Designing a minibinder against a gene transfer agent family protein

The target was a gene transfer agent family protein from Pseudomonadota: MEARHPSRVAIRREVQMASDATTFRTFFGDRERVLKLNPNLAMELERATGTGISTLSKRVFGAQFYYRDLTETIRLGLIGGGETPERAAELIRTYVTDRPLSEVVPLAAGVLSALMLGSKPDEATPDDA

The starting design was a 63-residue minibinder: MTTYEQILALLARIMELFGQVERYEAEGDYAAADEKFQMFLDALRENLAKMREYAEEKTRENQ

Co-folded model of the target and the binder:
């Protein structure tokens, strides 16, 4: 009896779901994009803002953010979603720099929310029925 | 209200709830602070869902 290995489709599906746990999918600029802070990028965000992720999140959700808190969260989120550093910087210049904060804050808050809570749709109520 | 306007309203509510958590914590009313924190987390989840809905709407408009 030769050894069997799991289906490549089943392995890819399992890996894909794990890697999507903290993604923030949003319309950004001209199309839907994925933003994500993996651990290295979260630590880079801490260096860029001078504070831990928890304190940064408190600043953003408490409406006491610095401008750089918003732009670096979004920029590093774009990199984690697959953009190169150079392209992410261009996207910030094109779609964030000239925009009112009412458009910028939801993006940064979304990235931090997904990092803190996970982004998978939860079916919390159907299982209770 | 448009989906986008609903996102802005949810964000305003999130910030208000967070302020309430901080105020109850400062007053030492930790039961009230915990209650508001649960509402805050629920509002965050609702906002993520609303932003996903918005992205789907905008994506359909671009197809």
């Amino acid at each position: 009896m030769e050894a069997r290995h799991p289906s490549r489709v089943a392995i890819r599906r399992e890996v894909q779901m794990a890697s999507d746990a903290t993604t923030f999918r949003t319309f950004f600029g001209d199309r839907e994009r994925v933003l994500k802070l993996n651990p290295n990028l979260a630590m880079e965000l801490e260096r860029a803002t001078g504070t831990g992720i928890s304190t940064l999140s408190k600043r953003v959700f408490g409406a006491q953010f610095y401008y750089r808190d918003l732009t670096e969260t979004i920029r590093l989120g774009l990199i984690g979603g697959g953009e190169t550093p150079e392209r992410a910087a261009e996207l910030i210049r094109t779609y964030v720099t000239d925009r009112p904060l009412s458009e910028v804050v939801p993006l940064a808050a979304g990235v931090l929310s997904a990092l803190m809570l996970g982004s998978k749709p939860d079916e919390a109520t159907p299982d209770d029925a | 209200m448009t989906t986008y306007e609903q996102i802005l309203a949810l964000l305003a509510r999130i910030m208000e709830l967070f302020g309430q958590v901080e105020r109850y914590e400062a007053e030492g009313d930790y039961a009230a602070a915990d209650e508001k924190f649960q509402m805050f987390l629920d509002a965050l989840r609702e906002n993520l869902a609303k932003m996903r809905e918005y992205a789907e709407e905008k994506t359909r408009e671009n197809q």

Two binder helices lay across a largely hydrophobic site. The first met target Phe61 and Ala63 and the helical stretch from Ser102 to Pro106. The second ran from target Phe61 and Leu117, over the small residues Gly110, Ser113 and Ala114, to the strands carrying Phe24, Thr26, Phe27 and Glu32.

All structures were computed, as was every judgment of whether a change strengthened, weakened or maintained binding. Each candidate was made from the best design so far, the parent sequence. Substituted positions always belong to the binder, and the partners they touch to the target.

1. R45N/K58H changed two basic residues on the second helix: Arg45, which grazed target Leu117, and binder Lys58, which lay against target Phe27. The candidate scored far below the parent sequence and could not be placed reliably on the target. The shorter side chains may have lacked the reach to cover those hydrophobic partners.

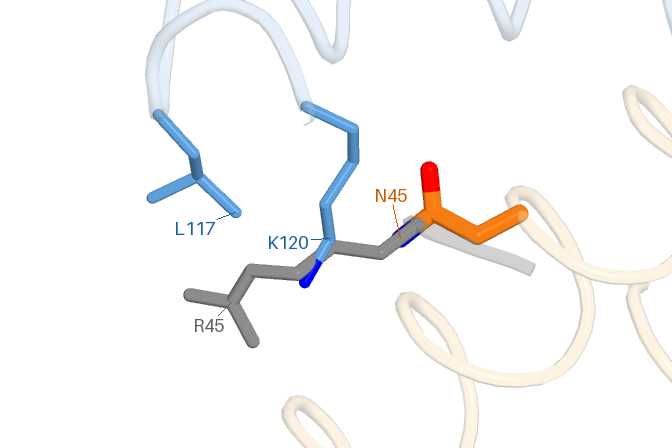
R45N near target Leu117 and Lys120, with the old side chain gray, the new one orange and target residues blue. These views use one predicted model apiece and draw its polar contacts as dashes; some don't hold up in repeat predictions, and the text doesn't count them.

2. In Y4D/L11F, the original tyrosine hydrogen-bonded to the backbone of target Ser102, and the leucine rested on Val105 and Pro106. This pair scored far below the parent sequence. Asp4 found no lasting partner, while Phe11 touched target Val105 and Ala109 but left Pro106. Aspartate was probably too short to stand in for tyrosine.

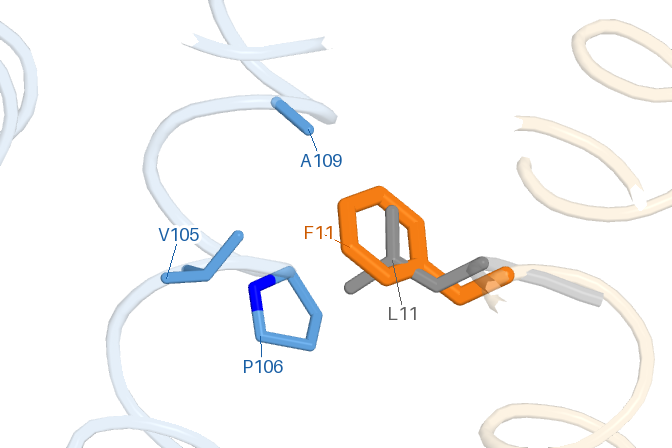
L11F beside target Val105, Pro106 and Ala109.

3. M15F/R52Y replaced a methionine touching target Ala63 and an arginine that only brushed Arg25 and Pro121. It scored above the parent sequence, and both substitutions were carried forward. Phe15 kept target Ala63 and added Phe61. Tyr52 settled against target Phe24, Arg25 and Ser119, hydrogen-bonding to the Ser119 backbone. Binder Ile14 also gained target Phe61, and binder Arg45 and Leu48 gained Pro121. A ring tipped with a hydroxyl plausibly suited this partly polar edge, though either substitution could have supplied the gain.

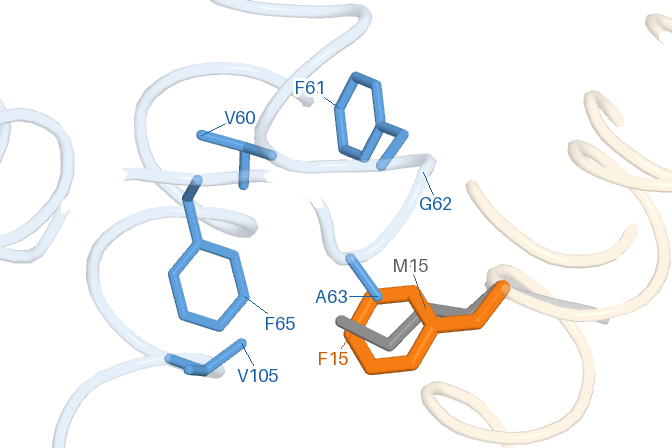
M15F among target Phe61, Ala63, Phe65 and Val105.

4. Y4F/L44Y removed the hydroxyl from the tyrosine bonded to target Ser102 and enlarged the leucine contacting Phe61 and Leu117. The result scored far below the new parent sequence, with no dependable binding mode. Phenylalanine cannot make that side-chain hydrogen bond, and a rigid tyrosine at 44 may have crowded the middle of the interface.

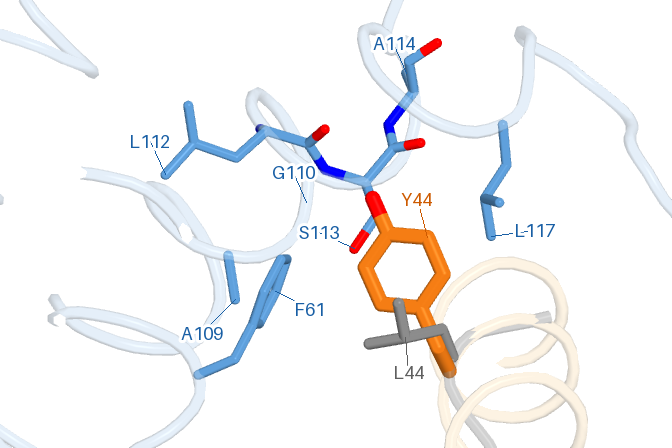
L44Y laid onto the parent pose, near target Phe61, Ser113 and Leu117.

5. L48I/Y52W/A55M altered successive turns of the second helix. Leu48 had touched target Phe24, Ser113 and Pro121, Tyr52 had met Phe24, Arg25 and Ser119, and Ala55 had sat on Thr26. The candidate scored far below the parent sequence, and its placement was uncertain. Branching next to the backbone at 48, or extra bulk at 52 and 55, could have kept the helix from seating.

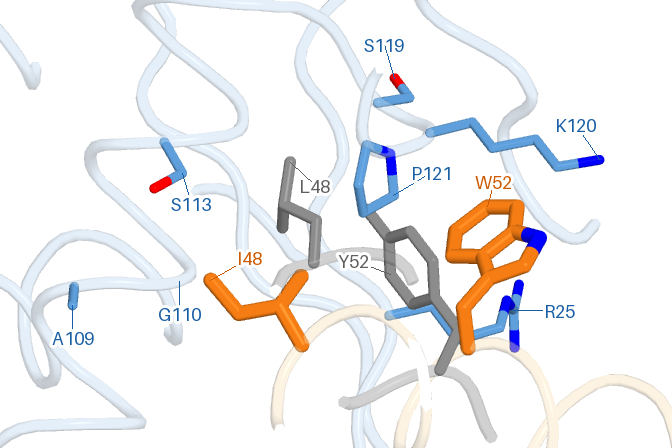
Y52W and L48I with target Arg25, Ser113, Ser119 and Pro121.

6. Y52W/T59K/N62F changed the tyrosine bonded to target Ser119, a threonine skimming Phe27 and Glu32, and an asparagine against Phe27. It scored far below the parent sequence. Trp52 touched target Arg25 and Pro121 but gave up Phe24 and the hydrogen bond, while Phe62 retained Phe27. Lys59 formed a salt bridge with target Glu32, yet binder Glu56 now lay near that same acid. Repulsion and the losses around 52 probably outweighed the new ion pair.

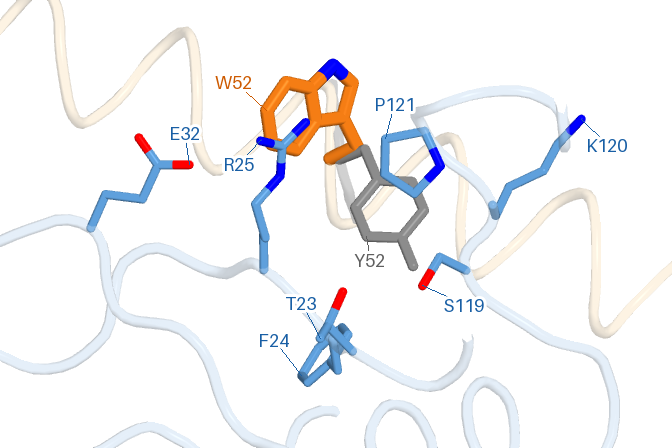
Y52W amid target Phe24, Arg25, Ser119 and Pro121.

7. Y4I/K58P acted at opposite ends of the interface, where Tyr4 bonded to target Ser102 and binder Lys58 leaned on Phe27. This candidate scored far below the parent sequence. No convincing complex emerged, perhaps because isoleucine has no hydrogen-bonding side chain and proline tends to break a helix.

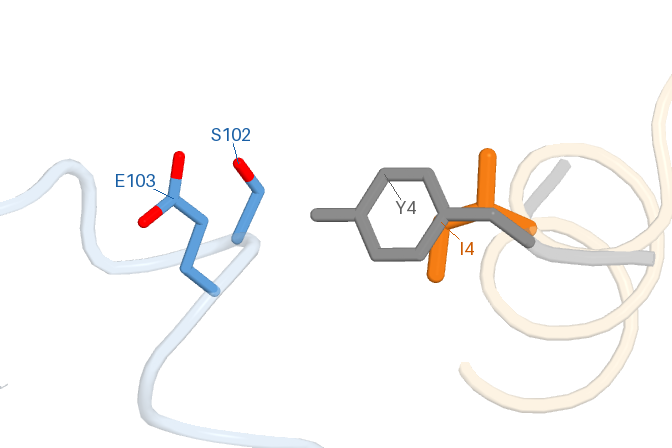
Y4I laid onto the parent pose, beside target Ser102 and Glu103.

8. Two leucines were exchanged in L11N/L44F, the first resting on target Pro106 and the second on Phe61 and Leu117. Scoring far below the parent sequence, the candidate had no well-defined position on the target. Burying an amide at 11 would likely be costly, and phenylalanine at 44, like tyrosine, may have been too bulky.

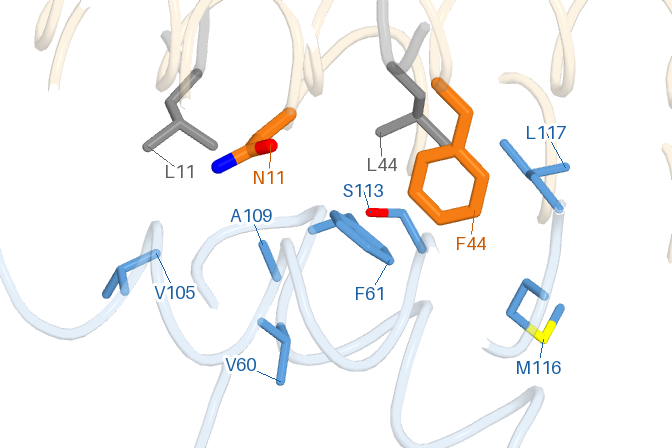
L44F and L11N with target Phe61, Val105, Ala109 and Leu117.

9. Y4W/L11Y enlarged the first-helix residues that met the target's Ser102 backbone and Pro106, respectively. It scored far below the parent sequence. Trp4 lay on target Glu103 and Pro106, and Tyr11 hydrogen-bonded to the backbone of Pro106 and Gly110. However, the Ser102 bond disappeared, binder Ile14 left Phe61, and binder Leu48 left Pro121, suggesting that the larger rings shifted the binder.

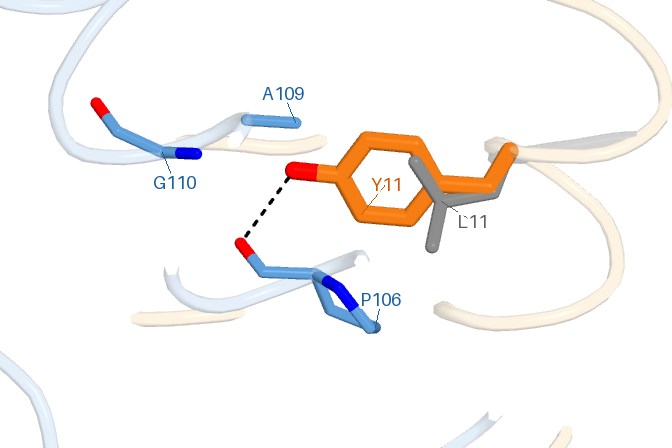
L11Y near target Pro106, Ala109 and Gly110, with the parent binder laid onto the candidate's pose.

10. I14L/F15M changed neighbors that both touched target Phe61, with Phe15 also reaching Ala63. The pair scored far below the parent sequence and yielded no trustworthy pose. Since the starting design had docked with Met15, suspicion fell more on Leu14, although that substitution was not tested alone.

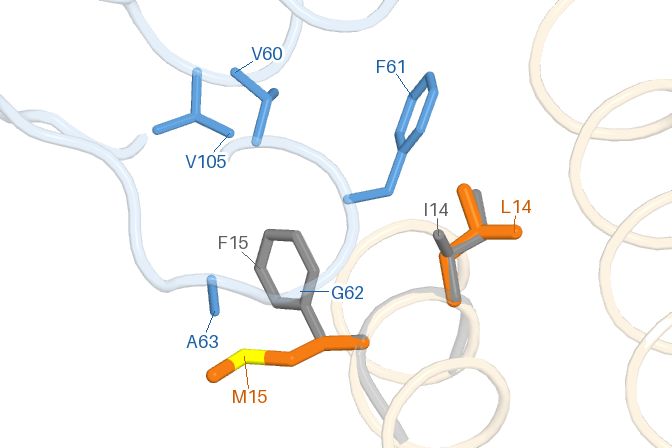
F15M and I14L laid onto the parent pose, around target Phe61 and Ala63.

11. F15Q/L44P/A55L replaced Phe15 and Leu44, which shared target Phe61, along with the alanine on Thr26. The combination scored far below the parent sequence. Its docking was unresolved; a proline within the second helix was a likely culprit, but a polar residue at 15 or a larger one at 55 may have contributed.

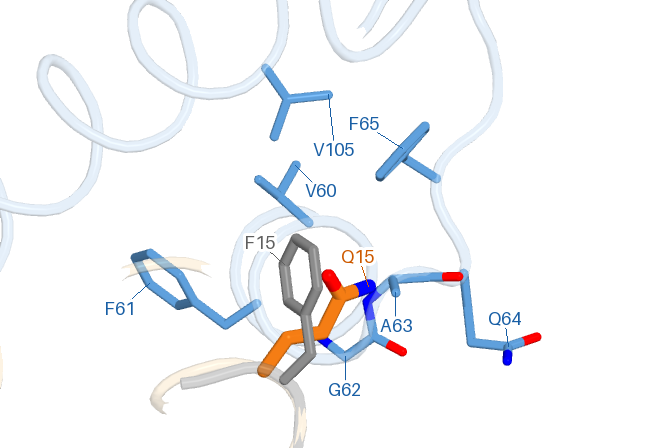
F15Q laid onto the parent pose, near target Phe61, Ala63 and Phe65.

12. I7V/L48H/Y52S involved an isoleucine on target Pro106, the leucine against Phe24, Ser113 and Pro121, and the tyrosine bonded to Ser119. It scored far below the parent sequence. Val7 kept its contact and His48 met target Phe24, Ala114 and Ser119, but Ser52 scarcely reached Arg25. Contacts gained elsewhere apparently could not offset the missing ring at 52 or the more polar side chain at 48.

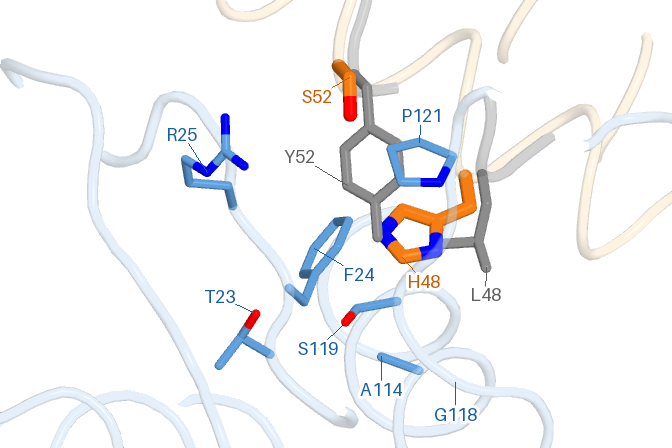
L48H and Y52S beside target Phe24, Arg25, Ala114 and Ser119.

13. Y4H/L48H/Y52T removed the tyrosines bonded to target Ser102 and Ser119, plus the leucine on Phe24. This too scored far below the parent sequence. His4 only grazed target Glu103, His48 touched Phe24 and Ser119, and Thr52 hydrogen-bonded to the Arg25 backbone. That new bond seemed a poor exchange for the original bonds and nonpolar packing.

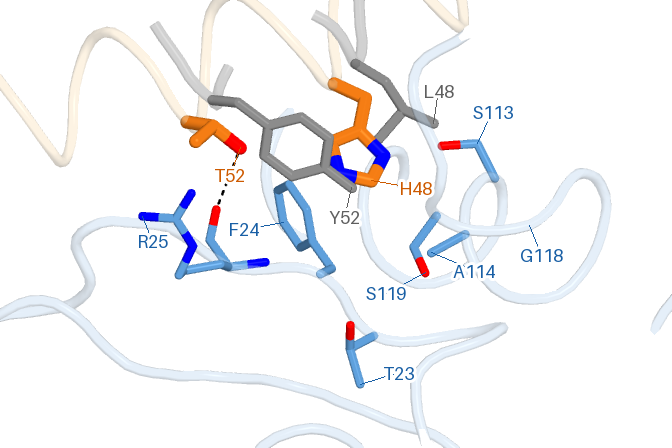
L48H and Y52T with target Phe24, Arg25 and Ser119.

14. F15M/M51H/Y54W changed the phenylalanine on target Phe61 and Ala63, a methionine on Phe24 and Pro106, and a tyrosine that by then had no persistent contact. The candidate scored above the parent sequence, and all three substitutions were kept. His51 preserved the methionine's partners and added packing and a hydrogen bond with target Thr26. Trp54 reached target Phe27, while Met15 touched only Ala63. A better hold on the strand, through a polar ring beside threonine and a broad indole against phenylalanine, was the likeliest explanation, though the contributions were not separated.

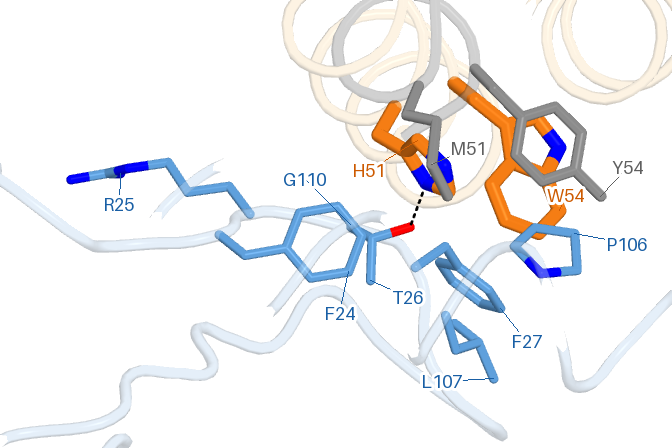
M51H and Y54W against target Phe24, Thr26, Phe27 and Pro106.

15. Before R45L/A55S/K58R, Arg45 lay on target Leu117 near the like charge of Lys120, Ala55 met Thr26, Phe27 and Glu32, and binder Lys58 touched Phe27. The candidate scored below the updated parent sequence. All three positions kept their packing, the charge clash vanished, and Ser55 added hydrogen bonds to target Glu32 and the Phe27 backbone. These contacts did not explain the decline.

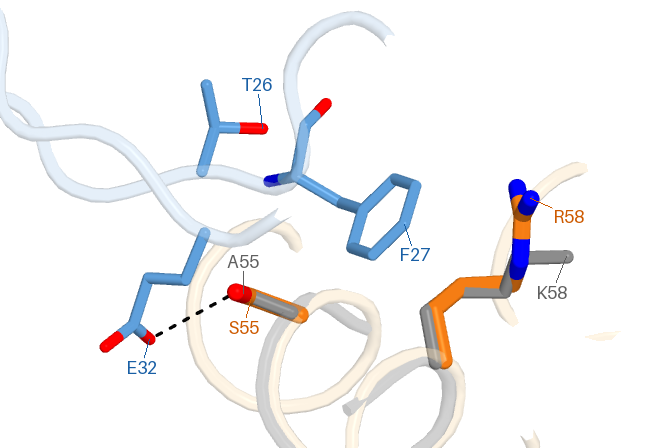
A55S and K58R near target Thr26, Phe27 and Glu32.

16. H51I/Y52I put isoleucines in place of the histidine bonded to target Thr26 and the tyrosine, which now rested only on Arg25. It scored far below the parent sequence, and no credible arrangement was found. Adjacent branched aliphatic residues probably could not reproduce the flat surfaces and polar groups of the two rings.

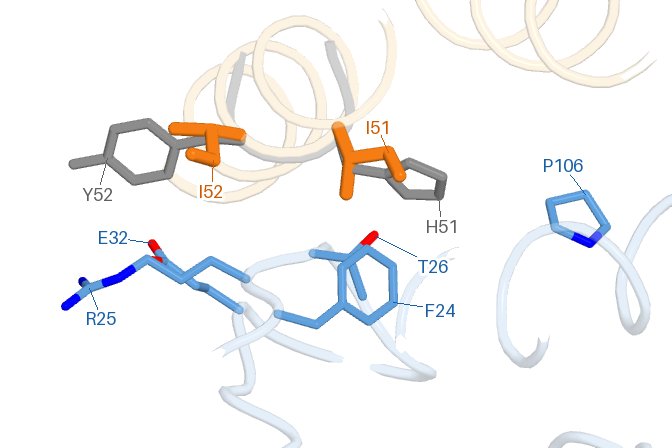
H51I and Y52I laid onto the parent pose, by target Phe24, Arg25 and Thr26.

17. L11A/F40L/K58E shortened the leucine on target Val105 and Pro106, trimmed the phenylalanine on Phe61 and Met116, and reversed the charge beside Phe27. The design scored far below the parent sequence. Glu58 still touched target Phe27, but Ala11 kept only Pro106, Leu40 had no stable partner, and binder Tyr4 lost its hydrogen bond. The smaller side chains likely left the hydrophobic interface underfilled.

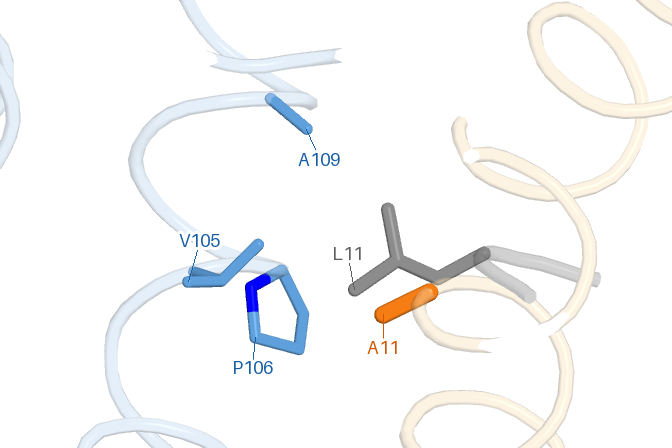
L11A facing target Val105, Pro106 and Ala109.

18. L11W/Y52E/K58L replaced the same leucine, the tyrosine on target Arg25 and the lysine on Phe27. It scored far below the parent sequence. Trp11 spread over target Val60, Phe61, Val105, Pro106 and Ala109, while Glu52 and Leu58 kept the old partners. Binder Tyr4, Ile14 and Arg45 lost their holds on target Ser102, Phe61 and Leu117, so the indole may have acted as a wedge.

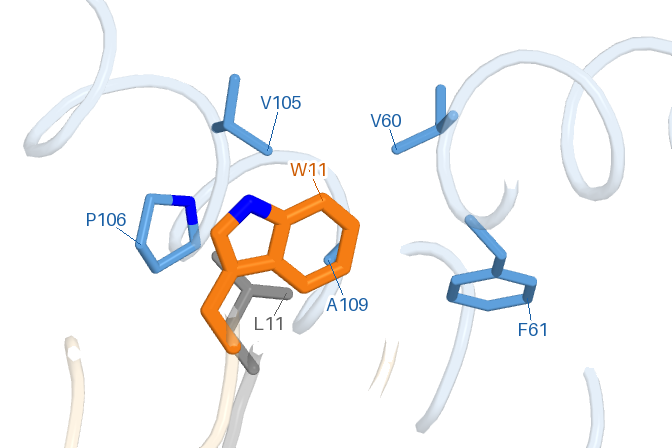
L11W among target Val60, Phe61, Val105, Pro106 and Ala109.

19. R45K/L48P changed the arginine on target Leu117 and the leucine nestled against Phe24, Gly110, Ser113 and Ala114. The candidate scored far below the parent sequence and could not be docked with confidence. Lysine preserved the charge, so proline was the more probable cause, removing central packing while disturbing the helix.

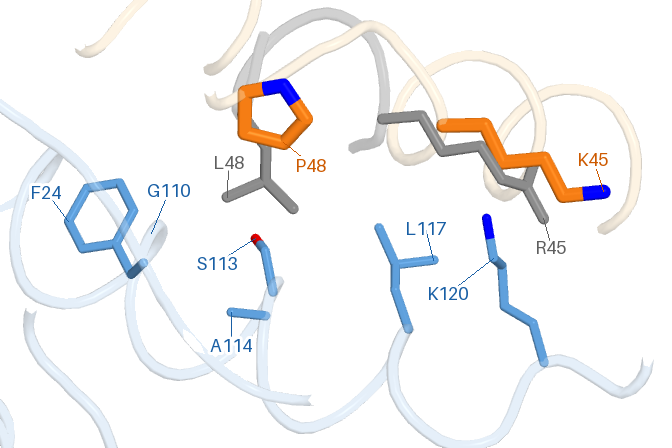
L48P and R45K laid onto the parent pose, near target Phe24, Ala114, Leu117 and Lys120.

The best design was candidate 14, which scored above the start, had a confidently predicted interface and carried the net substitutions M51H/R52Y/Y54W: MTTYEQILALLARIMELFGQVERYEAEGDYAAADEKFQMFLDALRENLAKHYEWAEEKTRENQ

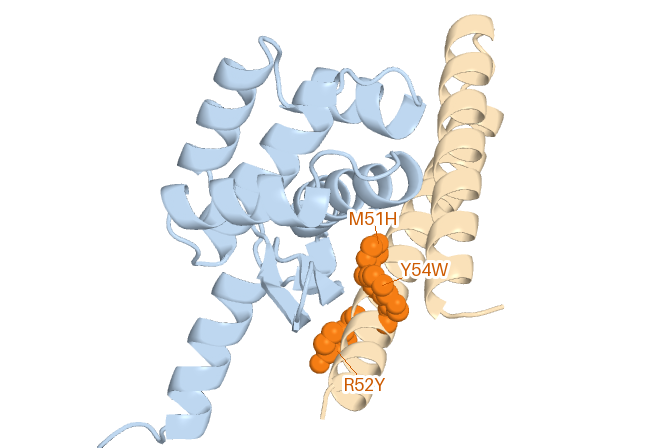
The whole final complex, with the target pale blue, the binder pale orange and side chains that differ from the start as orange spheres.

The predictions favored a closely fitted hydrophobic center: binder Leu11 on target Val105 and Pro106, binder Ile14, Phe18, Phe40 and Leu44 around target Phe61, and binder Leu48 between target Phe24 and the small residues of the neighboring helix. Position 15 appeared in improved designs as either methionine or phenylalanine. At the edges, the predictions preferred rings with polar groups: Tyr4 bonding to the target's Ser102 backbone, His51 bonding to Thr26, Tyr52 on Arg25 and Trp54 on Phe27, with a small Ala55 and a long Lys58 on the binder alongside.

Because substitutions always came in groups, these preferences are inferences. For predicted binding, the things to avoid were helix prolines, aromatics at 11 or 44, smaller side chains at 11 or 40, polar ones at 11 or 48, and replacement of the tyrosine at 4 or 52. New contacts were most promising along the target strand from Phe24 to Phe27, with the central leucines left in place.